Designing an antibody against a Poribacteria muconolactone isomerase domain protein

The target is a muconolactone isomerase domain-containing protein from Poribacteria bacterium.

Target sequence: MQIHVNWNVFETVIGSAMIGEVRQHVGPLIGKLMESGKMESHGVYADGRGGFIVLNVDGADEVLSLLYPLHDFATIETRPIVSFQELGEFLQSHAA

Starting antibody Fv, numbered sequentially along each chain: VH: EVQLEQSGAELMKPGASVKISCKATGYKFKFYPIEWIKQRPGHSLEWIGEIWLVLDGEYYNEKVKGKVTFTADASSNTAYMQLSSLTSEDSAVYYCARGFFYFDYWGQGTTLTVSS VL: DIELTQSPATLSVTPGDSVSLSCRASQSIGSFLHWYQQKSHESPRLLIKYASRLESGIPSRFSGSGSGTDFTLSINSVETEDFGVYFCQQAVGWHSTFGGGTKLDIK

The two are predicted to dock like this:
């Protein structure tokens, strides 16, 4: 299943030095996700305070595990997603 | 009650190989990394690496390249560390611990003695 | 690798004294420093995470401070059970290193 993840550093993470140190934790996590095949895509927001990850996982509890390292310094929002192809296949199979 | 239980002490000859186990209970084993740490007598702690099953990932300190292999058995909630081509420098207490960035639960340690 | 230098190597005190242990990083690690206690013949125990956050179940006489490169573990009114070795640890880049340790001995 695919999960869209939005992460943003806490407002208590103040200044370029502290944000930079948070990135030193996030960057290697992105690298590990890329190597494992658990990540479809990612990006950092232009304000430098967050980003998104699209995860490819076997269950919701994997999302909890993979994102747990971020809990101490970021808010995390997740949403299940489907591709346009998957949506189209579903609609075609249910069209009368 | 998270618990990490390690295999018993090992007495080995130089050139041999040994496999140390770490059995986890009280949490979902595959969702936390297991960290491996070496402590020689009178020395500090040295991070060896980690295994994180949800990623099928093993990550090693470059200083132990070729010496150490991590494996795990998800059905028995057990992580393993194999050390090869043993020398006296491998004599130490080896710990497993539960990661990520800090290690909140530790095994009791496994003493490895390599003597000729 | 990020090196962590602990000082002093040994600190001899009488129960009831207050002490401070230093950990210095070779480069800035923000607040991403953790402290452990290791008593004789025991595995390490996590005391402080993220420089100043006391781990659940750890007595309040332990506290941590610092950010950047200089960190301090403080013990207010040392008890006999506090003697042992204290280690600092960091994991920037998901690569952990430990300090050399400070041994807290009875005077």
């Amino acid at each position: 299943m695919q999960i869209h993840v939005n992460w943003n550093v806490f407002e208590t993470v103040i200044g370029s030095a502290m944000i930079g140190e948070v990135r030193q934790h996030v960057g290697p996590l992105i690298g590990k996700l890329m190597e494992s095949g658990k990540m479809e895509s990612h990006g950092v927001y232009a304000d430098g305070r967050g980003g998104f990850i699209v995860l490819n996982v076997d269950g919701a509890d994997e999302v909890l595990s993979l994102l747990y390292p971020l809990h101490d310094f970021a808010t995390i929002e997740t949403r299940p997603i489907v591709s346009f192809q998957e949506l189209g296949e579903f609609l075609q199979s249910h069209a009368a | 009650e998270v618990q990490l239980e390690q295999s018993g002490a090992e007495l080995m000859k130089p050139g041999a190989s040994v496999k140390i186990s770490c059995k986890a209970t009280g949490y979902k084993f595959k969702f936390y990394p297991i960290e491996w740490i070496k402590q020689r007598p009178g020395h500090s702690l040295e991070w060896i690496g980690e295994i994180w099953l949800v990623l099928d990932g093993e990550y090693y300190n470059e200083k132990v390249k070729g010496k150490v292999t991590f494996t795990a058995d998800a059905s028995s909630n057990t992580a393993y560390m194999q050390l090869s081509s043993l020398t006296s420098e491998d004599s130490a207490v080896y710990y497993c611990a539960r990661g990520f960035f800090y290690f909140d639960y530790w095994g009791q340690g496994t003493t490895l003695t390599v003597s000729s | 690798d990020i090196e962590l230098t602990q000082s002093p190597a040994t600190l001899s005190v009488t129960p009831g004294d207050s002490v401070s242990l230093s950990c210095r990083a070779s480069q800035s690690i923000g607040s991403f420093l953790h402290w452990y206690q290791q008593k004789s013949h025991e595995s390490p125990r996590l005391l402080i995470k993220y420089a100043s956050r006391l781990e659940s179940g750890i007595p309040s006489r332990f506290s941590g401070s610092g950010s950047g490169t200089d960190f301090t573990l403080s013990i207010n009114s040392v008890e006999t059970e506090d003697f042992g070795v204290y280690f600092c640890q960091q994991a920037v880049g998901w690569h952990s290193t430990f300090g050399g340790g400070t041994k807290l001995d009875i005077k």

All structures and binding outcomes here are computational estimates, and none has been measured.

What happens when the starting design takes heavy-chain W52F and F101K?

Prediction: The calculation disfavors the pair. Heavy-chain Trp52 rests against target Leu29 and Leu66, whereas the smaller phenylalanine only grazes target Ser65. Lysine at 101 keeps target His25 but gives up Pro69 and Phe73. Both changes reduce hydrophobic contact, which probably explains the decline.

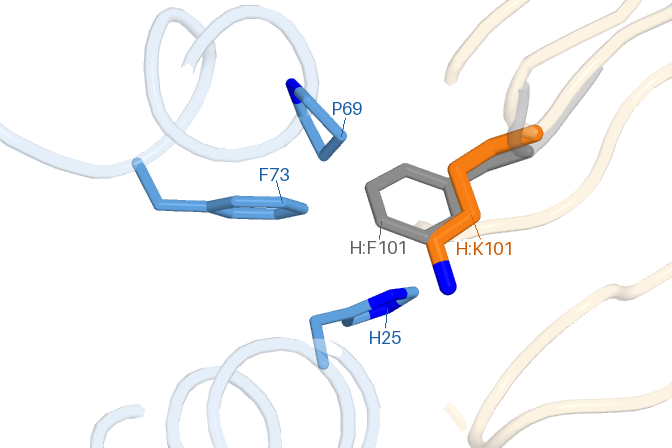
Heavy-chain F101K with target His25, Pro69 and Phe73, showing the old side chain in gray, the new in orange and the target's residues in blue. Each close-up shows one of several predicted models, with close polar atoms joined by dashes; the text counts only contacts that most of the models share.

How does heavy-chain F31I, in CDR-H1, fare?

Prediction: The calculation is indifferent, so the starting design remains the current lead. Isoleucine trades target Asp61 and Glu62 for Leu64, while keeping the packing and backbone hydrogen bond with Ser65. The aromatic ring appears dispensable.

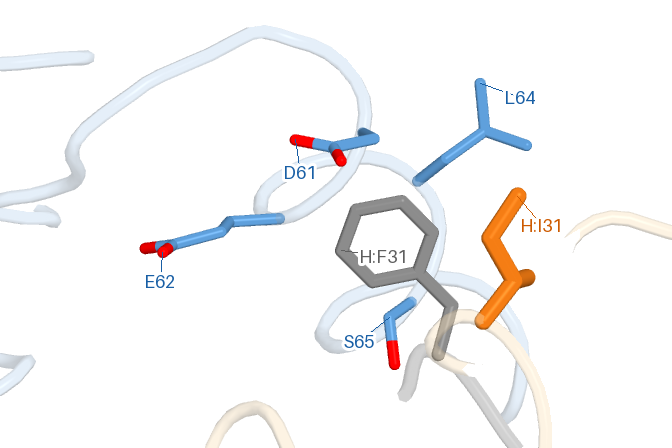
Heavy-chain F31I with target Asp61, Glu62, Leu64 and Ser65.

What does heavy-chain E50Y do in CDR-H2?

Prediction: It is disfavored. A salt bridge to target Lys32 becomes a hydrogen bond from an uncharged side chain. Heavy-chain Lys28 and Lys30 also lose their bridges to target Asp61 and Glu62, so the cost may be spread across these charge pairs.

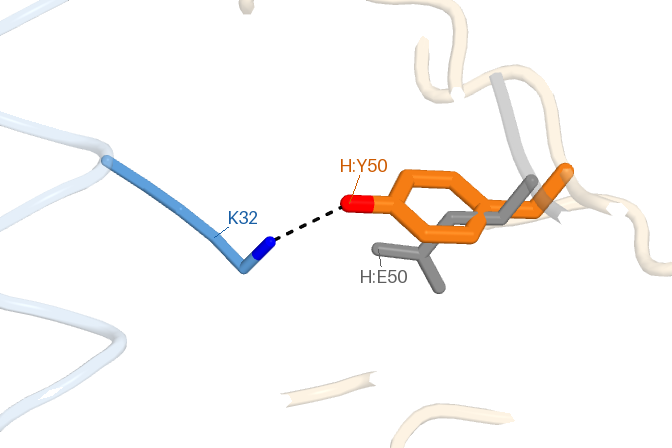
Heavy-chain E50Y beside target Lys32.

What if CDR-H3 takes heavy-chain F100N and F101E?

Prediction: The calculation strongly disfavors this design and cannot place it reliably. The original phenylalanines cover target His25, Tyr68, Pro69 and Phe73, a ring-rich patch that likely suits an amide and an acid poorly.

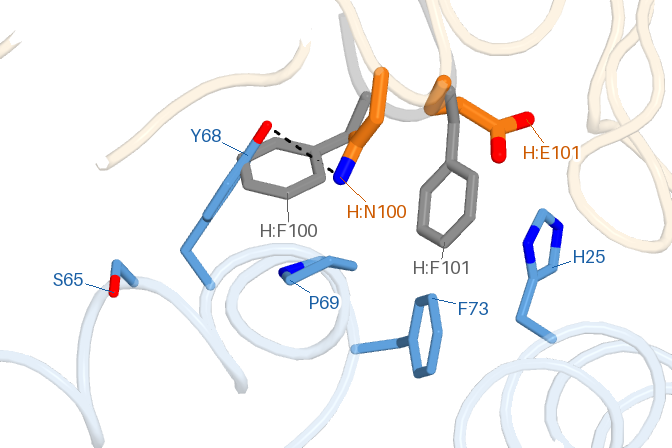
Heavy-chain F100N and F101E with target His25, Tyr68, Pro69 and Phe73.

How does heavy-chain F100L combine with light-chain F32H and G93A?

Prediction: The trio is heavily disfavored. In the current lead, heavy-chain Phe100 meets target Tyr68 and Pro69, light-chain Phe32 meets target Glu21, Val22, His25 and Phe73, and light-chain Gly93 shares a backbone hydrogen bond with target Gln24. No dependable pose emerges to show which contacts suffer.

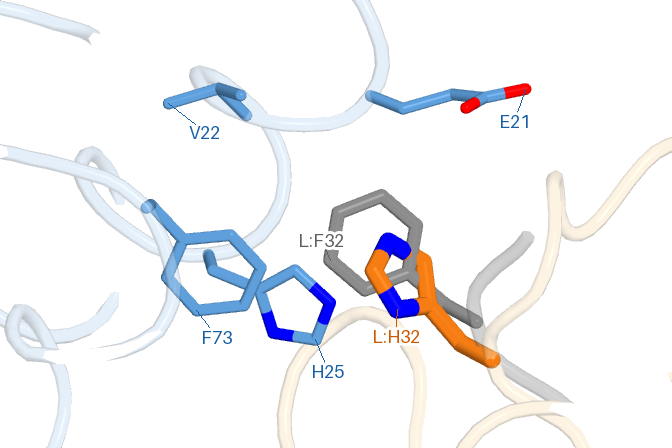
Light-chain F32H with target Glu21, Val22, His25 and Phe73.

What follows from light-chain G30S and W94Y?

Prediction: They are strongly disfavored, and the pose is uncertain. Light-chain Gly30 offers a backbone hydrogen bond to target Glu21. Light-chain Trp94 spans target His25, Pro28, Leu29, Lys32 and Pro69 and bonds to the His25 backbone. Tyrosine may be too small for that role, though its effect is not isolated.

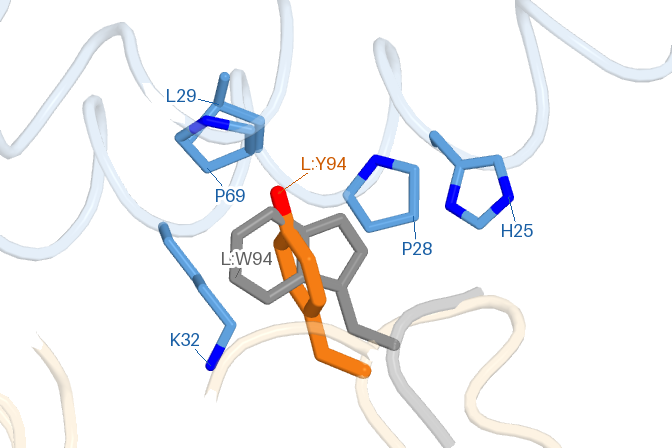
Light-chain W94Y with target His25, Pro28, Leu29, Lys32 and Pro69.

What about heavy-chain L55V with light-chain Y50R?

Prediction: The calculation favors this design, which becomes the current lead. Tyrosine at light-chain 50 already hydrogen-bonds to target Asp72, but arginine forms a salt bridge with that acid and bonds to its backbone. The shorter valine keeps target Ser36 while releasing Lys32, Lys38 and Leu66. The new charge pair is a plausible source of the gain, but the changes are only tested together.

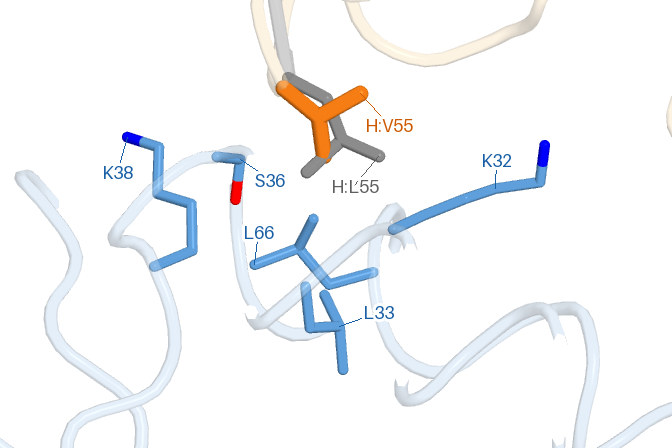
Heavy-chain L55V with target Lys32, Ser36, Lys38 and Leu66.

Where do light-chain G30K and V92H take the design?

Prediction: It is sharply disfavored, with no trustworthy pose. Light-chain Gly30 bonds through its backbone to target Glu21, and light-chain Val92 lies against target Gln24 and His25. Larger side chains may crowd this helix, even though lysine complements the glutamate's charge.

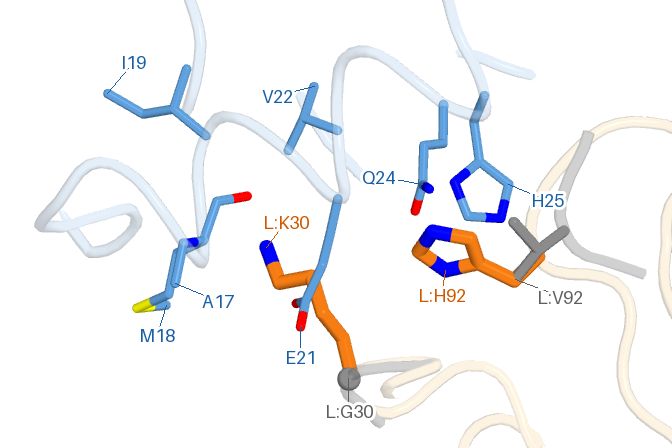
Light-chain G30K and V92H, overlaid on the current lead's pose, with target Glu21, Gln24 and His25.

How do heavy-chain W52D and light-chain F32N and G93I fare together?

Prediction: The calculation strongly disfavors them and finds no convincing placement. Aspartate is probably a poor substitute for tryptophan against target Leu29 and Leu66. The light-chain changes also remove a ring from target His25 and Phe73 and add bulk beside target Gln24, so the cause stays unresolved.

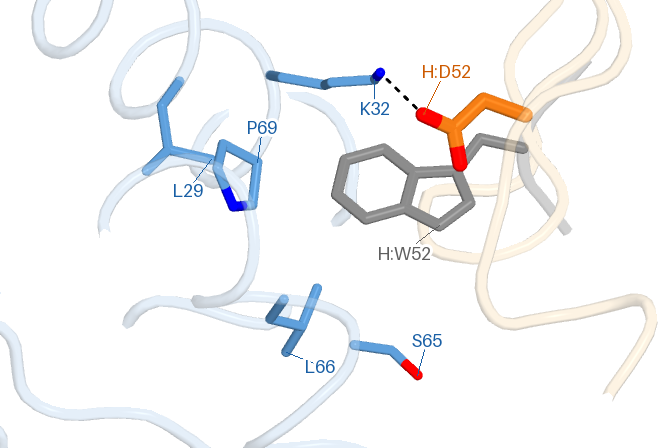
Heavy-chain W52D with target Leu29, Lys32, Ser65 and Leu66.

What does light-chain F32G do alone?

Prediction: It is favored and joins the current lead. The ring's packing against target His25 and Phe73 disappears, and nearby polar contacts rearrange. Target Glu21 leaves light-chain Ser28 and Gly30 for the backbones of Ser31 and Gly32 and a salt bridge with Arg50. Heavy-chain Tyr102 gains a hydrogen bond to target Asp72, although heavy-chain Glu50 loses its bridge to target Lys32. Removing the ring seems to make room for a better polar network.

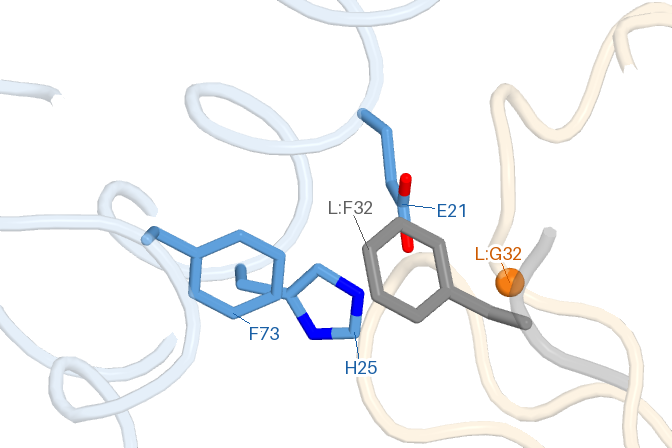
Light-chain F32G with target Glu21, His25 and Phe73.

What is the effect of light-chain R50S?

Prediction: The calculation disfavors it. Arginine bridges to target Glu21 and lies along Asp72 and Phe73, while serine makes no lasting contact. The bond from heavy-chain Tyr102 to target Asp72 also goes. Arginine's reach and charge probably both matter.

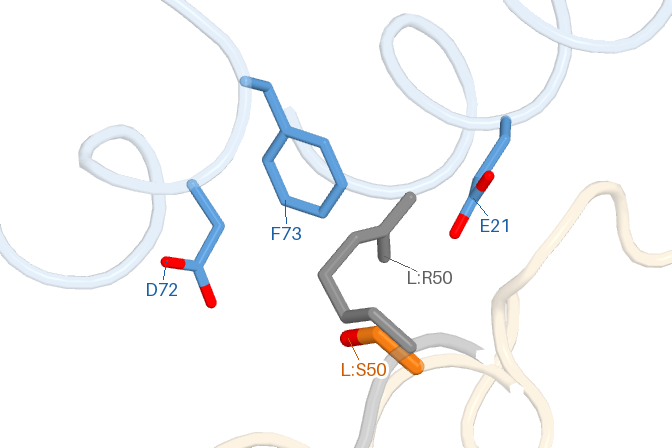
Light-chain R50S with target Glu21, Asp72 and Phe73.

What if heavy-chain V54G accompanies the light-chain reversions G32F and R50Y?

Prediction: This design is disfavored by a wide margin. Glycine only brushes the target where valine nestles against target Glu62 and Leu66. The restored rings contact target Glu21, Val22, His25 and Asp72, but the salt bridge to Glu21 is gone. Losses on both chains may contribute.

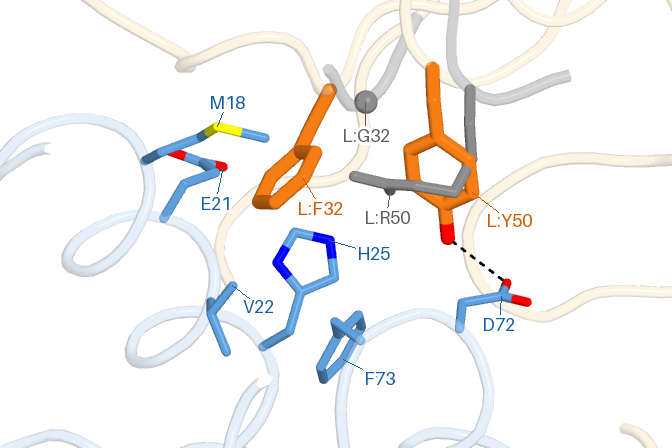
Light-chain G32F and R50Y with target Glu21, Val22, His25, Asp72 and Phe73.

How does heavy-chain Y102A pair with light-chain G32L?

Prediction: The pair is strongly disfavored. Alanine cannot keep tyrosine's hydrogen bond to target Asp72. Leucine reaches target His25 and Phe73, but target Glu21 loses its bonds to the light-chain backbone at 31 and 32, and light-chain Arg50 switches its bridge to target Asp72. The added packing apparently does not compensate.

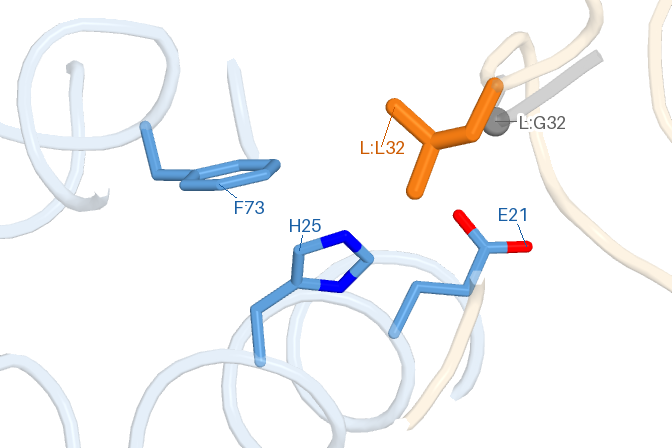
Light-chain G32L with target Glu21, His25 and Phe73.

What comes of heavy-chain F31L and Y32E with light-chain H95Y?

Prediction: The calculation favors the set, and all three enter the current lead. Leucine preserves contact with target Asp61 and Ser65, including the backbone hydrogen bond. Glutamate gives up tyrosine's contact with target Tyr68, and light-chain position 95 has no consistent target contact before or after. The contacts do not explain this gain.

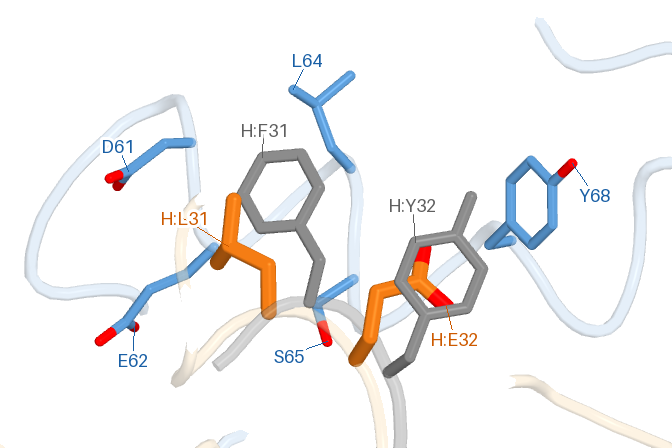
Heavy-chain F31L and Y32E with target Asp61, Leu64, Ser65 and Tyr68.

What about heavy-chain F101R with light-chain R50Y and W94Y?

Prediction: They are heavily disfavored. Heavy-chain Arg101 gains hydrogen bonds to target His25 but loses Pro69. Light-chain Tyr94 lets go of both those target residues, and light-chain Tyr50 cannot form the salt bridge to target Glu21. The new bonds seem insufficient to offset the lost packing and charge pairing.

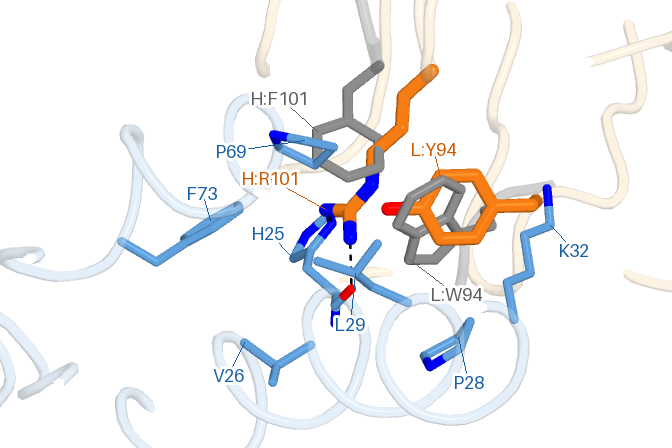
Heavy-chain F101R and light-chain W94Y with target His25, Pro28, Leu29, Lys32 and Pro69.

How do heavy-chain L31S and Y102A fare?

Prediction: The calculation strongly disfavors them and yields no reliable pose. They remove the leucine lying against target Asp61 and Ser65 and the tyrosine bonding to target Asp72. Either loss could be responsible.

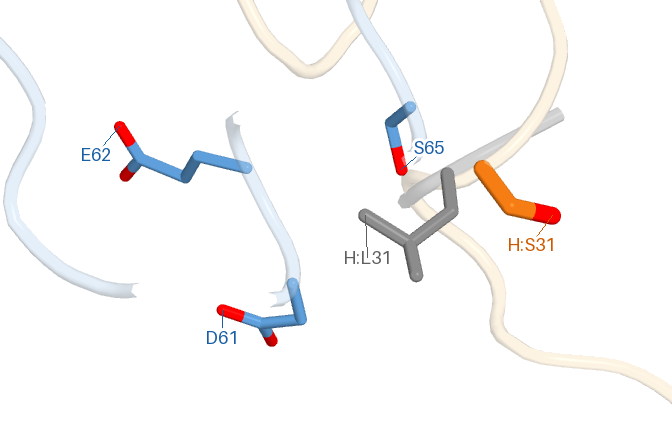
Heavy-chain L31S with target Asp61, Glu62 and Ser65.

The best design overall carries heavy-chain F31L, Y32E and L55V with light-chain F32G, Y50R and H95Y. The calculation strongly favors it over the start and models its interface with confidence.

Final sequence: VH: EVQLEQSGAELMKPGASVKISCKATGYKFKLEPIEWIKQRPGHSLEWIGEIWLVVDGEYYNEKVKGKVTFTADASSNTAYMQLSSLTSEDSAVYYCARGFFYFDYWGQGTTLTVSS VL: DIELTQSPATLSVTPGDSVSLSCRASQSIGSGLHWYQQKSHESPRLLIKRASRLESGIPSRFSGSGSGTDFTLSINSVETEDFGVYFCQQAVGWYSTFGGGTKLDIK

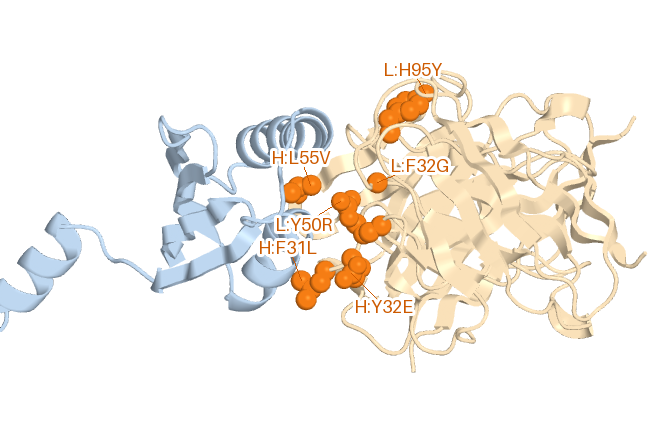
The final complex, with the target pale blue, the antibody pale orange and side chains that differ from the start as orange spheres.

The predictions favor an aromatic core: heavy-chain Trp52, Phe100 and Phe101 and light-chain Trp94, covering target His25, Leu29, Leu66, Tyr68 and Pro69. Around it they favor basic side chains facing the target's acids, with light-chain Arg50 at Glu21, light-chain Arg53 at Asp72, and heavy-chain Lys28 and Lys30 at Asp61 and Glu62. Alongside light-chain Arg50, glycine is preferred to phenylalanine at light-chain 32, and heavy-chain Tyr102 then bonds to target Asp72. Heavy-chain 31 accepts several hydrophobic side chains, and valines serve at heavy-chain 54 and 55.

The predictions argue against shrinking the core aromatics or making them polar, adding bulk at light-chain 30 or 93, and removing heavy-chain Tyr102, though these warnings come from combined changes. Light-chain R50S and heavy-chain E50Y, each of which removes a charged side chain, are disfavored on their own.